# Nanobody designs against SecA

The target was preprotein translocase subunit SecA from Bacillales, possibly a single domain of it.

Target sequence: MFAVHFMEKNMVILTQVLRDIPSIDDDLKIKGRKGKVINVQETEENGIQVQVEFEKVVDKSKTSVKDLGKKKRK

Starting nanobody (numbered sequentially along the chain): QVQLQESGGGLVQAGGSLRLSCAASGRTISGYNVGWYRQAPGKEREFVATIDSDGDTNYADSVKGRFTISRDNAKNTVYLQMNSLKPEDTAVYYCAATDLDIIFRSGRGESIFQYWGQGTQVTVSS

The two are predicted to dock like this:
Amino acid sequence: MFAVHFMEKNMVILTQVLRDIPSIDDDLKIKGRKGKVINVQETEENGIQVQVEFEKVVDKSKTSVKDLGKKKRK
Amino acid sequence: QVQLQESGGGLVQAGGSLRLSCAASGRTISGYNVGWYRQAPGKEREFVATIDSDGDTNYADSVKGRFTISRDNAKNTVYLQMNSLKPEDTAVYYCAATDLDIIFRSGRGESIFQYWGQGTQVTVSS
């Protein structure tokens, strides 16, 4: 079991105890955001830092498919 | 705790279709990320599909275009529609759920799932 710290730049965005260590290039989704593992570093005893590069946030919820032909905000 | 019960497995000829159901009880499934995994005899359990609490889906390359995962929160159930079945799809299929804020798109992500069903057998004859 590993304490895995998922990071965006210098910020830990999720810490989770996992049986498996993520690998570079793994695709994932954290708190609704899609991303890819770009770095994995072992730190303290059983501590793992995982750097994630997130896809650009798709902000289409404000202009969702259901809102085609309408103003942006409901 | 949520409990999961798979159903809908069976014997089907190649090219056929099955729909698996994963019924949740004890808790509503609406806040959970749910996945299907499968394990053939002598093989490691492998990722099939996931659907998160927002309804976003992801599929293993081997099943893309043939399998569809969906959720019906009103019925507290997640489905796996399996079309164009092949003998290599023969396996025990497991439903799994987690309320963690993370999902992986690979078999490596299996450890995020906290709750597992007991599995349902799918056998595809040639």

All structures and binding effects described here were computational predictions, not measurements.

## CDR2 and CDR3 along the target strand

The first design made the edits D52Q and D56W in CDR2 of the starting nanobody, which served as the template. Binder D52 had formed a salt bridge with target K29, which D56 only grazed. With both edits in place, the binder was predicted to bind worse, and they were dropped. Q52 hydrogen-bonded to target K29, and W56 lay against target K29 and K34. The added surface probably did not make up for removing negative charge beside a lysine.

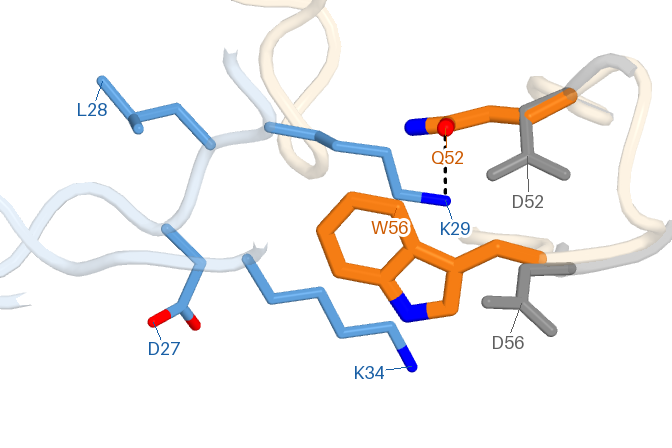
D52Q and D56W near target K29 and K34, with the old binder laid onto the new pose, old side chains in gray, new ones in orange and target residues in blue. Only one of the repeated predictions is pictured each time, with dashes for its possible hydrogen bonds; the description keeps to bonds found in a majority of the models.

F104Y and S111L changed CDR3, where F104 had nestled against target F6, P22 and L28, and S111 had touched target R19. These edits undermined the modelled interaction. L111 reached target R19 and D20, but Y104 kept only L28 of its former target partners. The tyrosine hydroxyl may have suited this nonpolar patch poorly, although it was not tested alone.

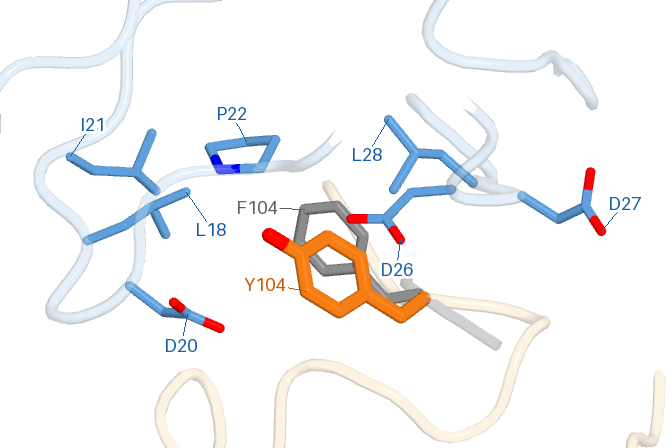
F104Y among target L18, P22, D26 and L28.

The next design combined D101G and R105T. Binder D101 and R105 had rested against target K31 and D27 respectively, each also making a backbone-to-backbone hydrogen bond. The variant showed a loss of predicted affinity. Both backbone bonds survived, and T105 added a hydrogen bond to the backbone of target D27, but the packing at both positions disappeared. This suggested that side-chain coverage mattered alongside strand pairing; glycine may also have loosened the loop.

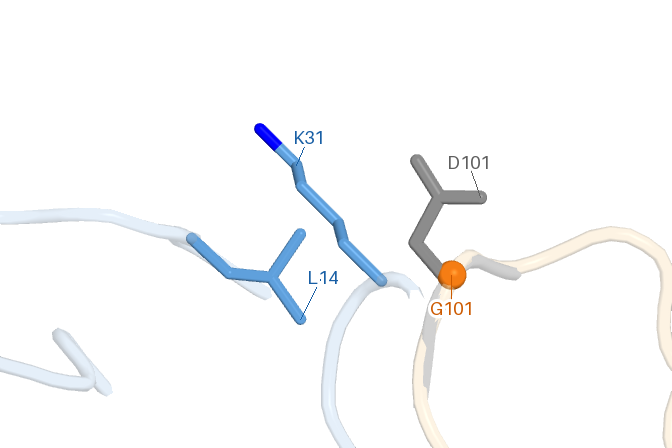
D101G beside target L14 and K31.

D54Q, R108K and S111K came together. Binder D54 had brushed target K29, R108 had a hydrogen bond to target S23 and a salt bridge to target D26, and S111 had touched target R19. The edits greatly weakened predicted binding. The binder could not be placed reliably, so its new contacts were unknown. Losing arginine's branched hydrogen-bonding group and putting a lysine beside target R19 were both possible costs.

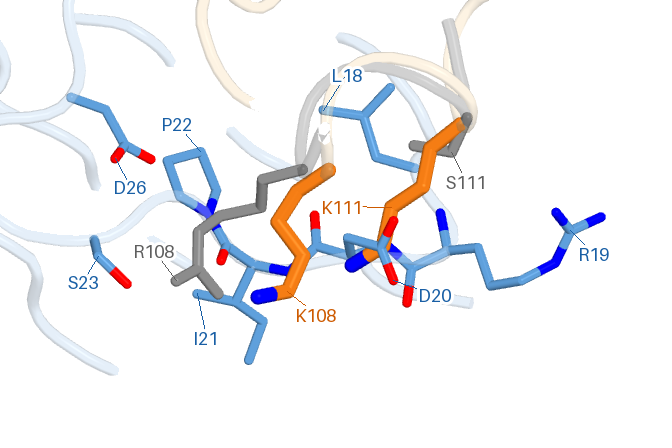
R108K and S111K near target R19, S23 and D26, with the variant laid onto the template's pose.

Still on the starting template, a design introduced V34M, L100W and S106T. Binder V34, in CDR1, had made no lasting target contact, L100 had leaned on target Q16, and S106 had skimmed target D26. With these edits, the binder was expected to bind less well. M34 made no lasting contact either, W100 still met target Q16, and T106 settled against target D26 and D27. The contacts did not explain the loss.

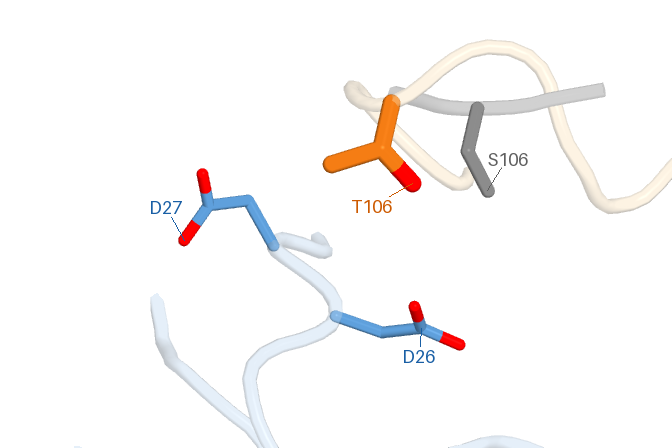
S106T beside target D26 and D27.

## CDR3 around target L18 and L28

R105L, G109F and I112L were all in CDR3. Binder R105 had lain against target D27, close to the like charge of target K34. G109 had no regular partner, and I112 only just reached target L18. The edits reinforced the predicted interaction, and this design became the template. L105 kept the backbone bond and covered target D27, L28 and K29. F109 spread over target L18, D20, I21 and P22, while L112 fitted against target Q16 and L18. Burying more nonpolar surface was the likely benefit, though no single edit could be credited.

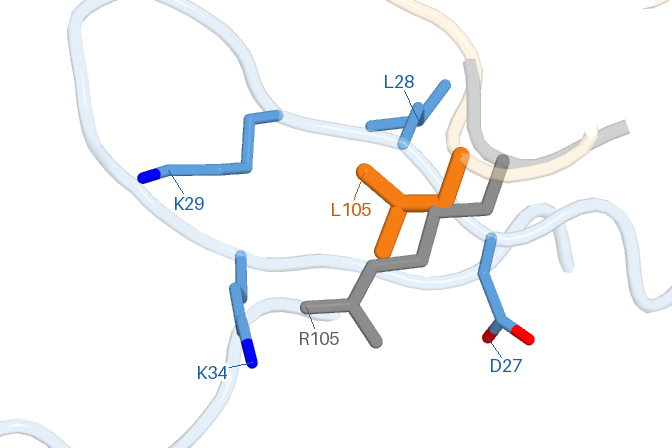
R105L with target D27, L28, K29 and K34.

L105R and L112I restored two starting residues while keeping F109. Binder L105 had covered target D27 through K29, and L112 had met target Q16 and L18. This variant lost predicted affinity, so the leucines stayed. R105 retained only its contacts with target D27, I112 scarcely reached target L18, and binder F104 lost a contact with target D26. At least one leucine therefore seemed to contribute beyond anything F109 supplied.

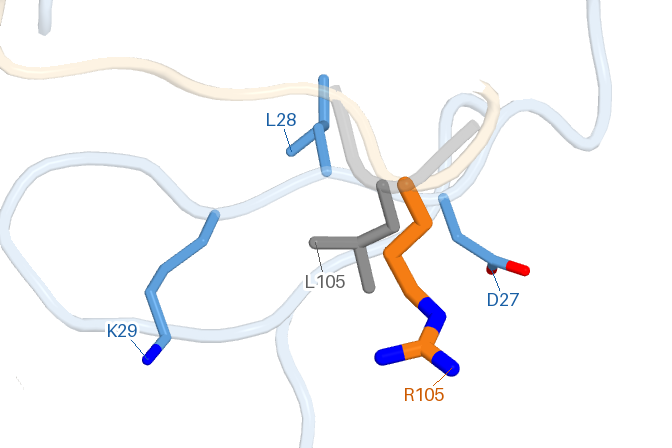
L105R against target D27, L28 and K29.

## Around target K29 and K31

The next edits were D56Y and D101N. In the current template, binder D56 had a salt bridge with target K29, and D101 lay against target K31 with their backbones paired. The edits weakened computed binding and were not kept. N101 preserved both kinds of contact, whereas Y56 hardly met target K29. Removing acids near two lysines plausibly reduced the attraction, with the missing salt bridge the most visible change.

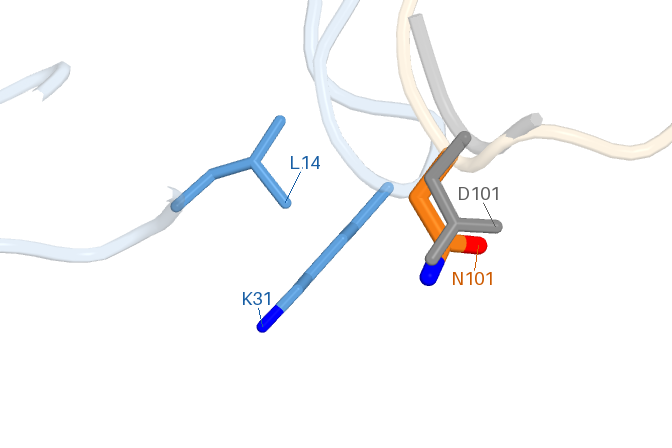
D101N beside target L14 and K31.

S53T and I103L were conservative edits. Binder S53 had no persistent target contact, and I103 had paired its backbone with that of target K29. With these in place, the binder was predicted to bind better, and both entered the template. T53 remained without a partner and L103 made the same backbone bond, so the contacts offered no explanation. A subtle effect on loop shape was possible.

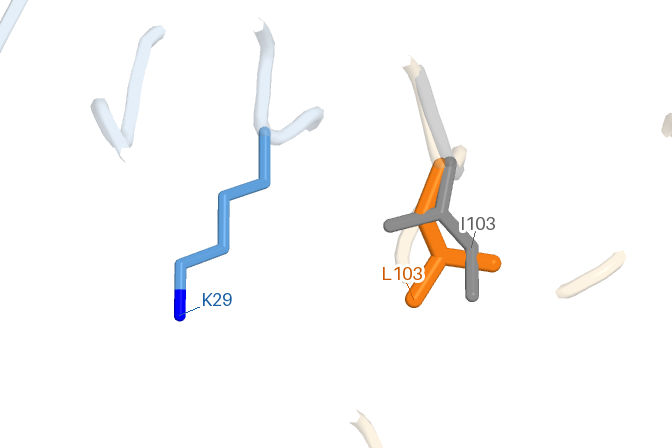
I103L next to target K29.

Another design paired D52Q with L112I. Binder D52 had been salt-bridged to target K29, and L112 had rested on target Q16 and L18. The modelled interaction was severely undermined, and the template stood. Q52 touched and hydrogen-bonded to target K29, while I112 kept only a glancing contact with target L18. New contacts from binder L100 to target Q16 and from binder D101 to target L14 did not compensate. The lost charge pair and the poorer reach of isoleucine, which branches nearer the backbone, were both plausible causes.

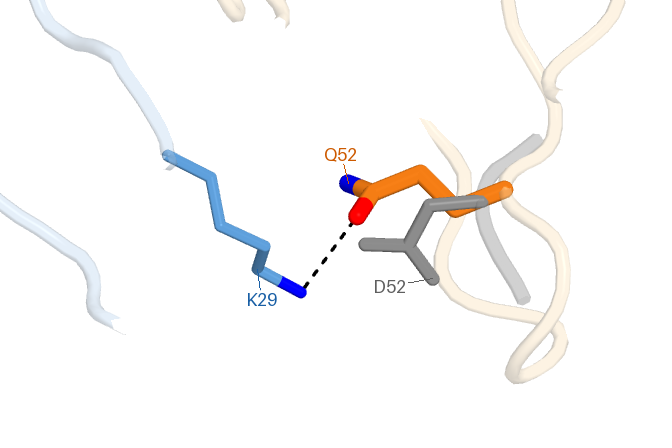
D52Q next to target K29.

## CDR3 flanks and centre

D99N and F113W altered positions near the two ends of CDR3, neither of which had consistently touched the target. The variant gained predicted affinity and became the template. Neither new residue made a lasting target contact. Elsewhere, binder L105 gained contact with target K34, and binder R108 gained hydrogen bonds to target S23 and the backbone of target I21. One or both edits may have acted indirectly, by adjusting how the loop sat.

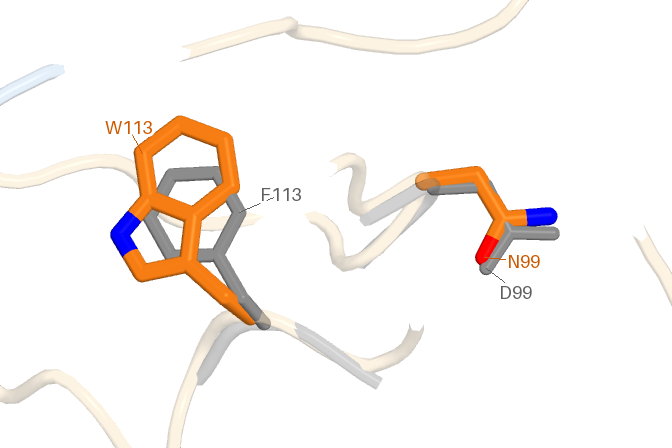
D99N and F113W, with no target residue close enough to be drawn.

I102W and L103D followed. Binder I102 had sat among target F6, L14 and I30, and L103 had shared a backbone hydrogen bond with target K29. These edits sharply weakened predicted binding and were discarded. No dependable pose emerged. Tryptophan may have been too large for the nonpolar cluster, and aspartate, which is a poor strand former, may have disturbed the backbone pairing.

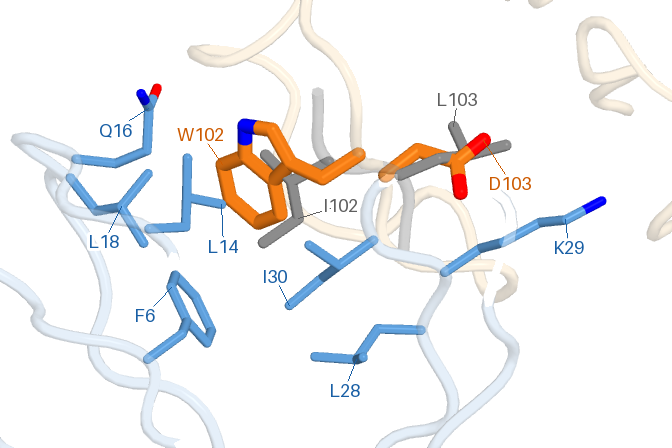
I102W and L103D with target F6, L14, K29 and I30.

The next design carried L103V and R108K. Binder L103 had paired with the backbone of target K29, while R108 had hydrogen bonds to target I21 and S23 and a salt bridge to target D26. With these edits, the binder was expected to bind more weakly than the template. V103 kept the backbone bond and K108 kept the salt bridge, but the bonds to target I21 and S23 vanished, as did the bridge from binder D56 to target K29. Lysine apparently replaced arginine's charge without its hydrogen-bonding reach, though valine could also have contributed.

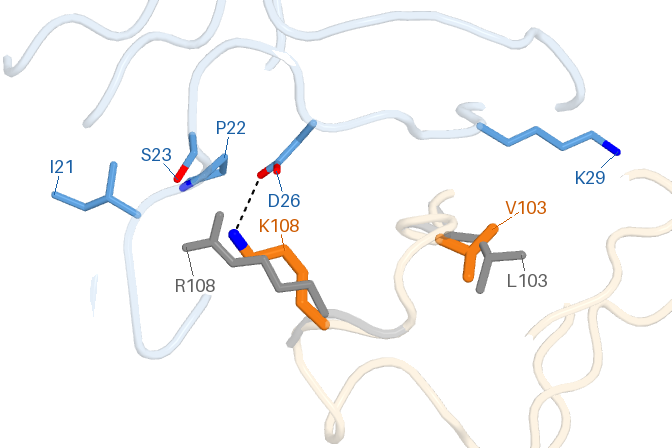
R108K and L103V with target I21, S23, D26 and K29.

## The nonpolar face and its rim

L105R and L112I were then tried on this newer template. Binder L105 had contacted target D27, L28 and K34, and L112 had contacted target Q16 and L18. The variant showed a large loss of predicted affinity. R105 formed a salt bridge with target D27 but gave up target L28 and K34, and I112 again only grazed target L18. Binder S111 gained a hydrogen bond to the backbone of target R19, while binder F104 lost target D26. The new polar contacts seemed to be worth less than the packing of the two leucines.

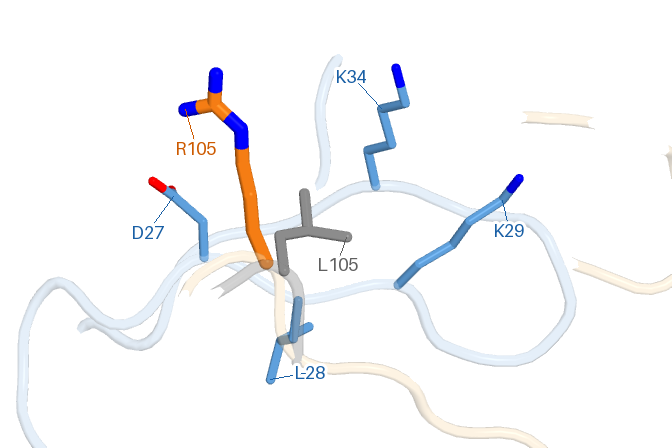
L105R among target D27, L28, K29 and K34.

L100H, I102F and L112S replaced three aliphatic residues. Binder L100 had lightly touched target Q16, I102 had met target F6, L14 and I30, and L112 had lain on target Q16 and L18. The edits weakened computed binding greatly, and no trustworthy placement was found. Crowding at position 102 and the loss of nonpolar surface at 112 were possible reasons that could not be separated.

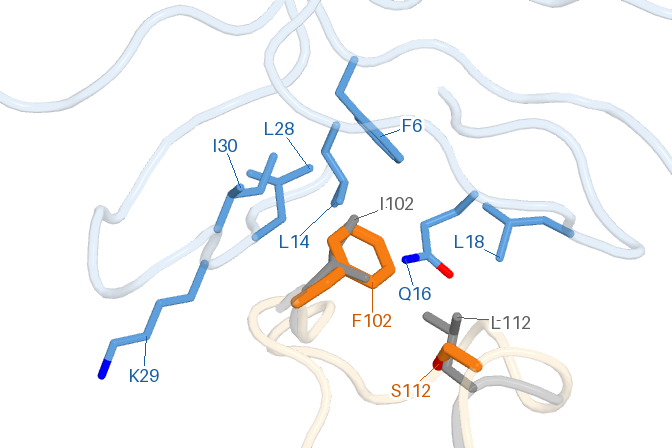
I102F and L112S near target F6, L14, Q16, L18 and I30.

D54E, I102T and F109L were made on the same template. Binder D54 had by now formed a salt bridge with target K29, I102 sat against target F6, L14 and I30, and F109 covered target L18, D20 and P22. The predicted interaction was badly undermined, and the edits were left out. The pose was too uncertain to assign contacts. Smaller side chains at 102 and 109 may have left nonpolar surface uncovered, and the longer acid may have fitted target K29 less well.

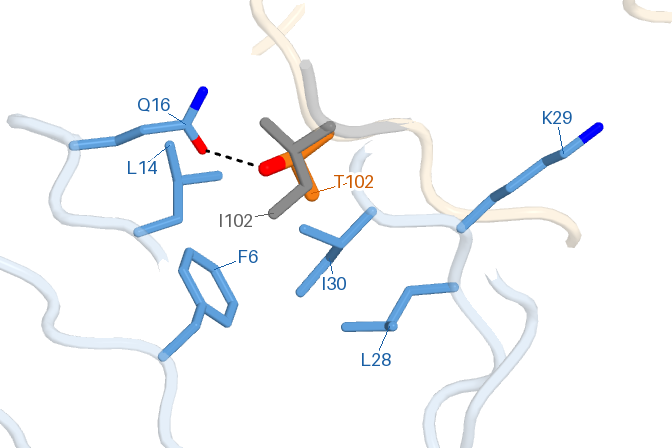
I102T near target F6, L14 and I30.

## The whole interface

The best design overall carried S53T, D99N, I103L, R105L, G109F, I112L and F113W. It was predicted to bind far better than the starting nanobody, and its interface was modelled with confidence.

Final sequence: QVQLQESGGGLVQAGGSLRLSCAASGRTISGYNVGWYRQAPGKEREFVATIDTDGDTNYADSVKGRFTISRDNAKNTVYLQMNSLKPEDTAVYYCAATNLDILFLSGRFESLWQYWGQGTQVTVSS

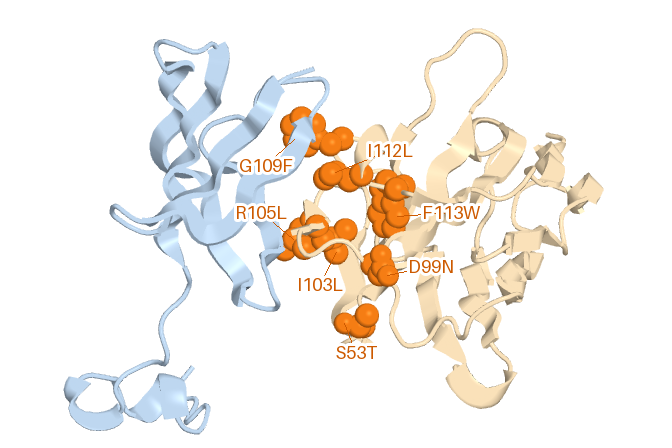
The final complex, with the target in pale blue, the binder in pale orange and the side chains that differ from the start as orange spheres.

The predictions favored a CDR3 that paired with the target strand, using the backbones of binder positions 101, 103 and 105 against target K31, K29 and D27. Around that pairing they favored closely fitted nonpolar side chains: isoleucine at 102 for target F6, L14 and I30, phenylalanine at 104 for target F6, P22 and L28, leucine at 105 over target L28, and phenylalanine at 109 with leucine at 112 around target L18. The preferred charges were aspartates at 52, 54 and 56 around target K29, aspartate at 101 beside target K31, and arginine at 108 for target I21, S23 and D26. Binder T53, N99, L103 and W113 accompanied predicted gains without adding contacts of their own.

Because edits always came in groups, each single-position preference remained an inference. On that basis, the predictions favored avoiding neutral replacements for the acids facing target lysines, larger or polar residues at 102, tyrosine at 104, lysine at 108, and any exchange that gave up the leucine packing at 105 and 112.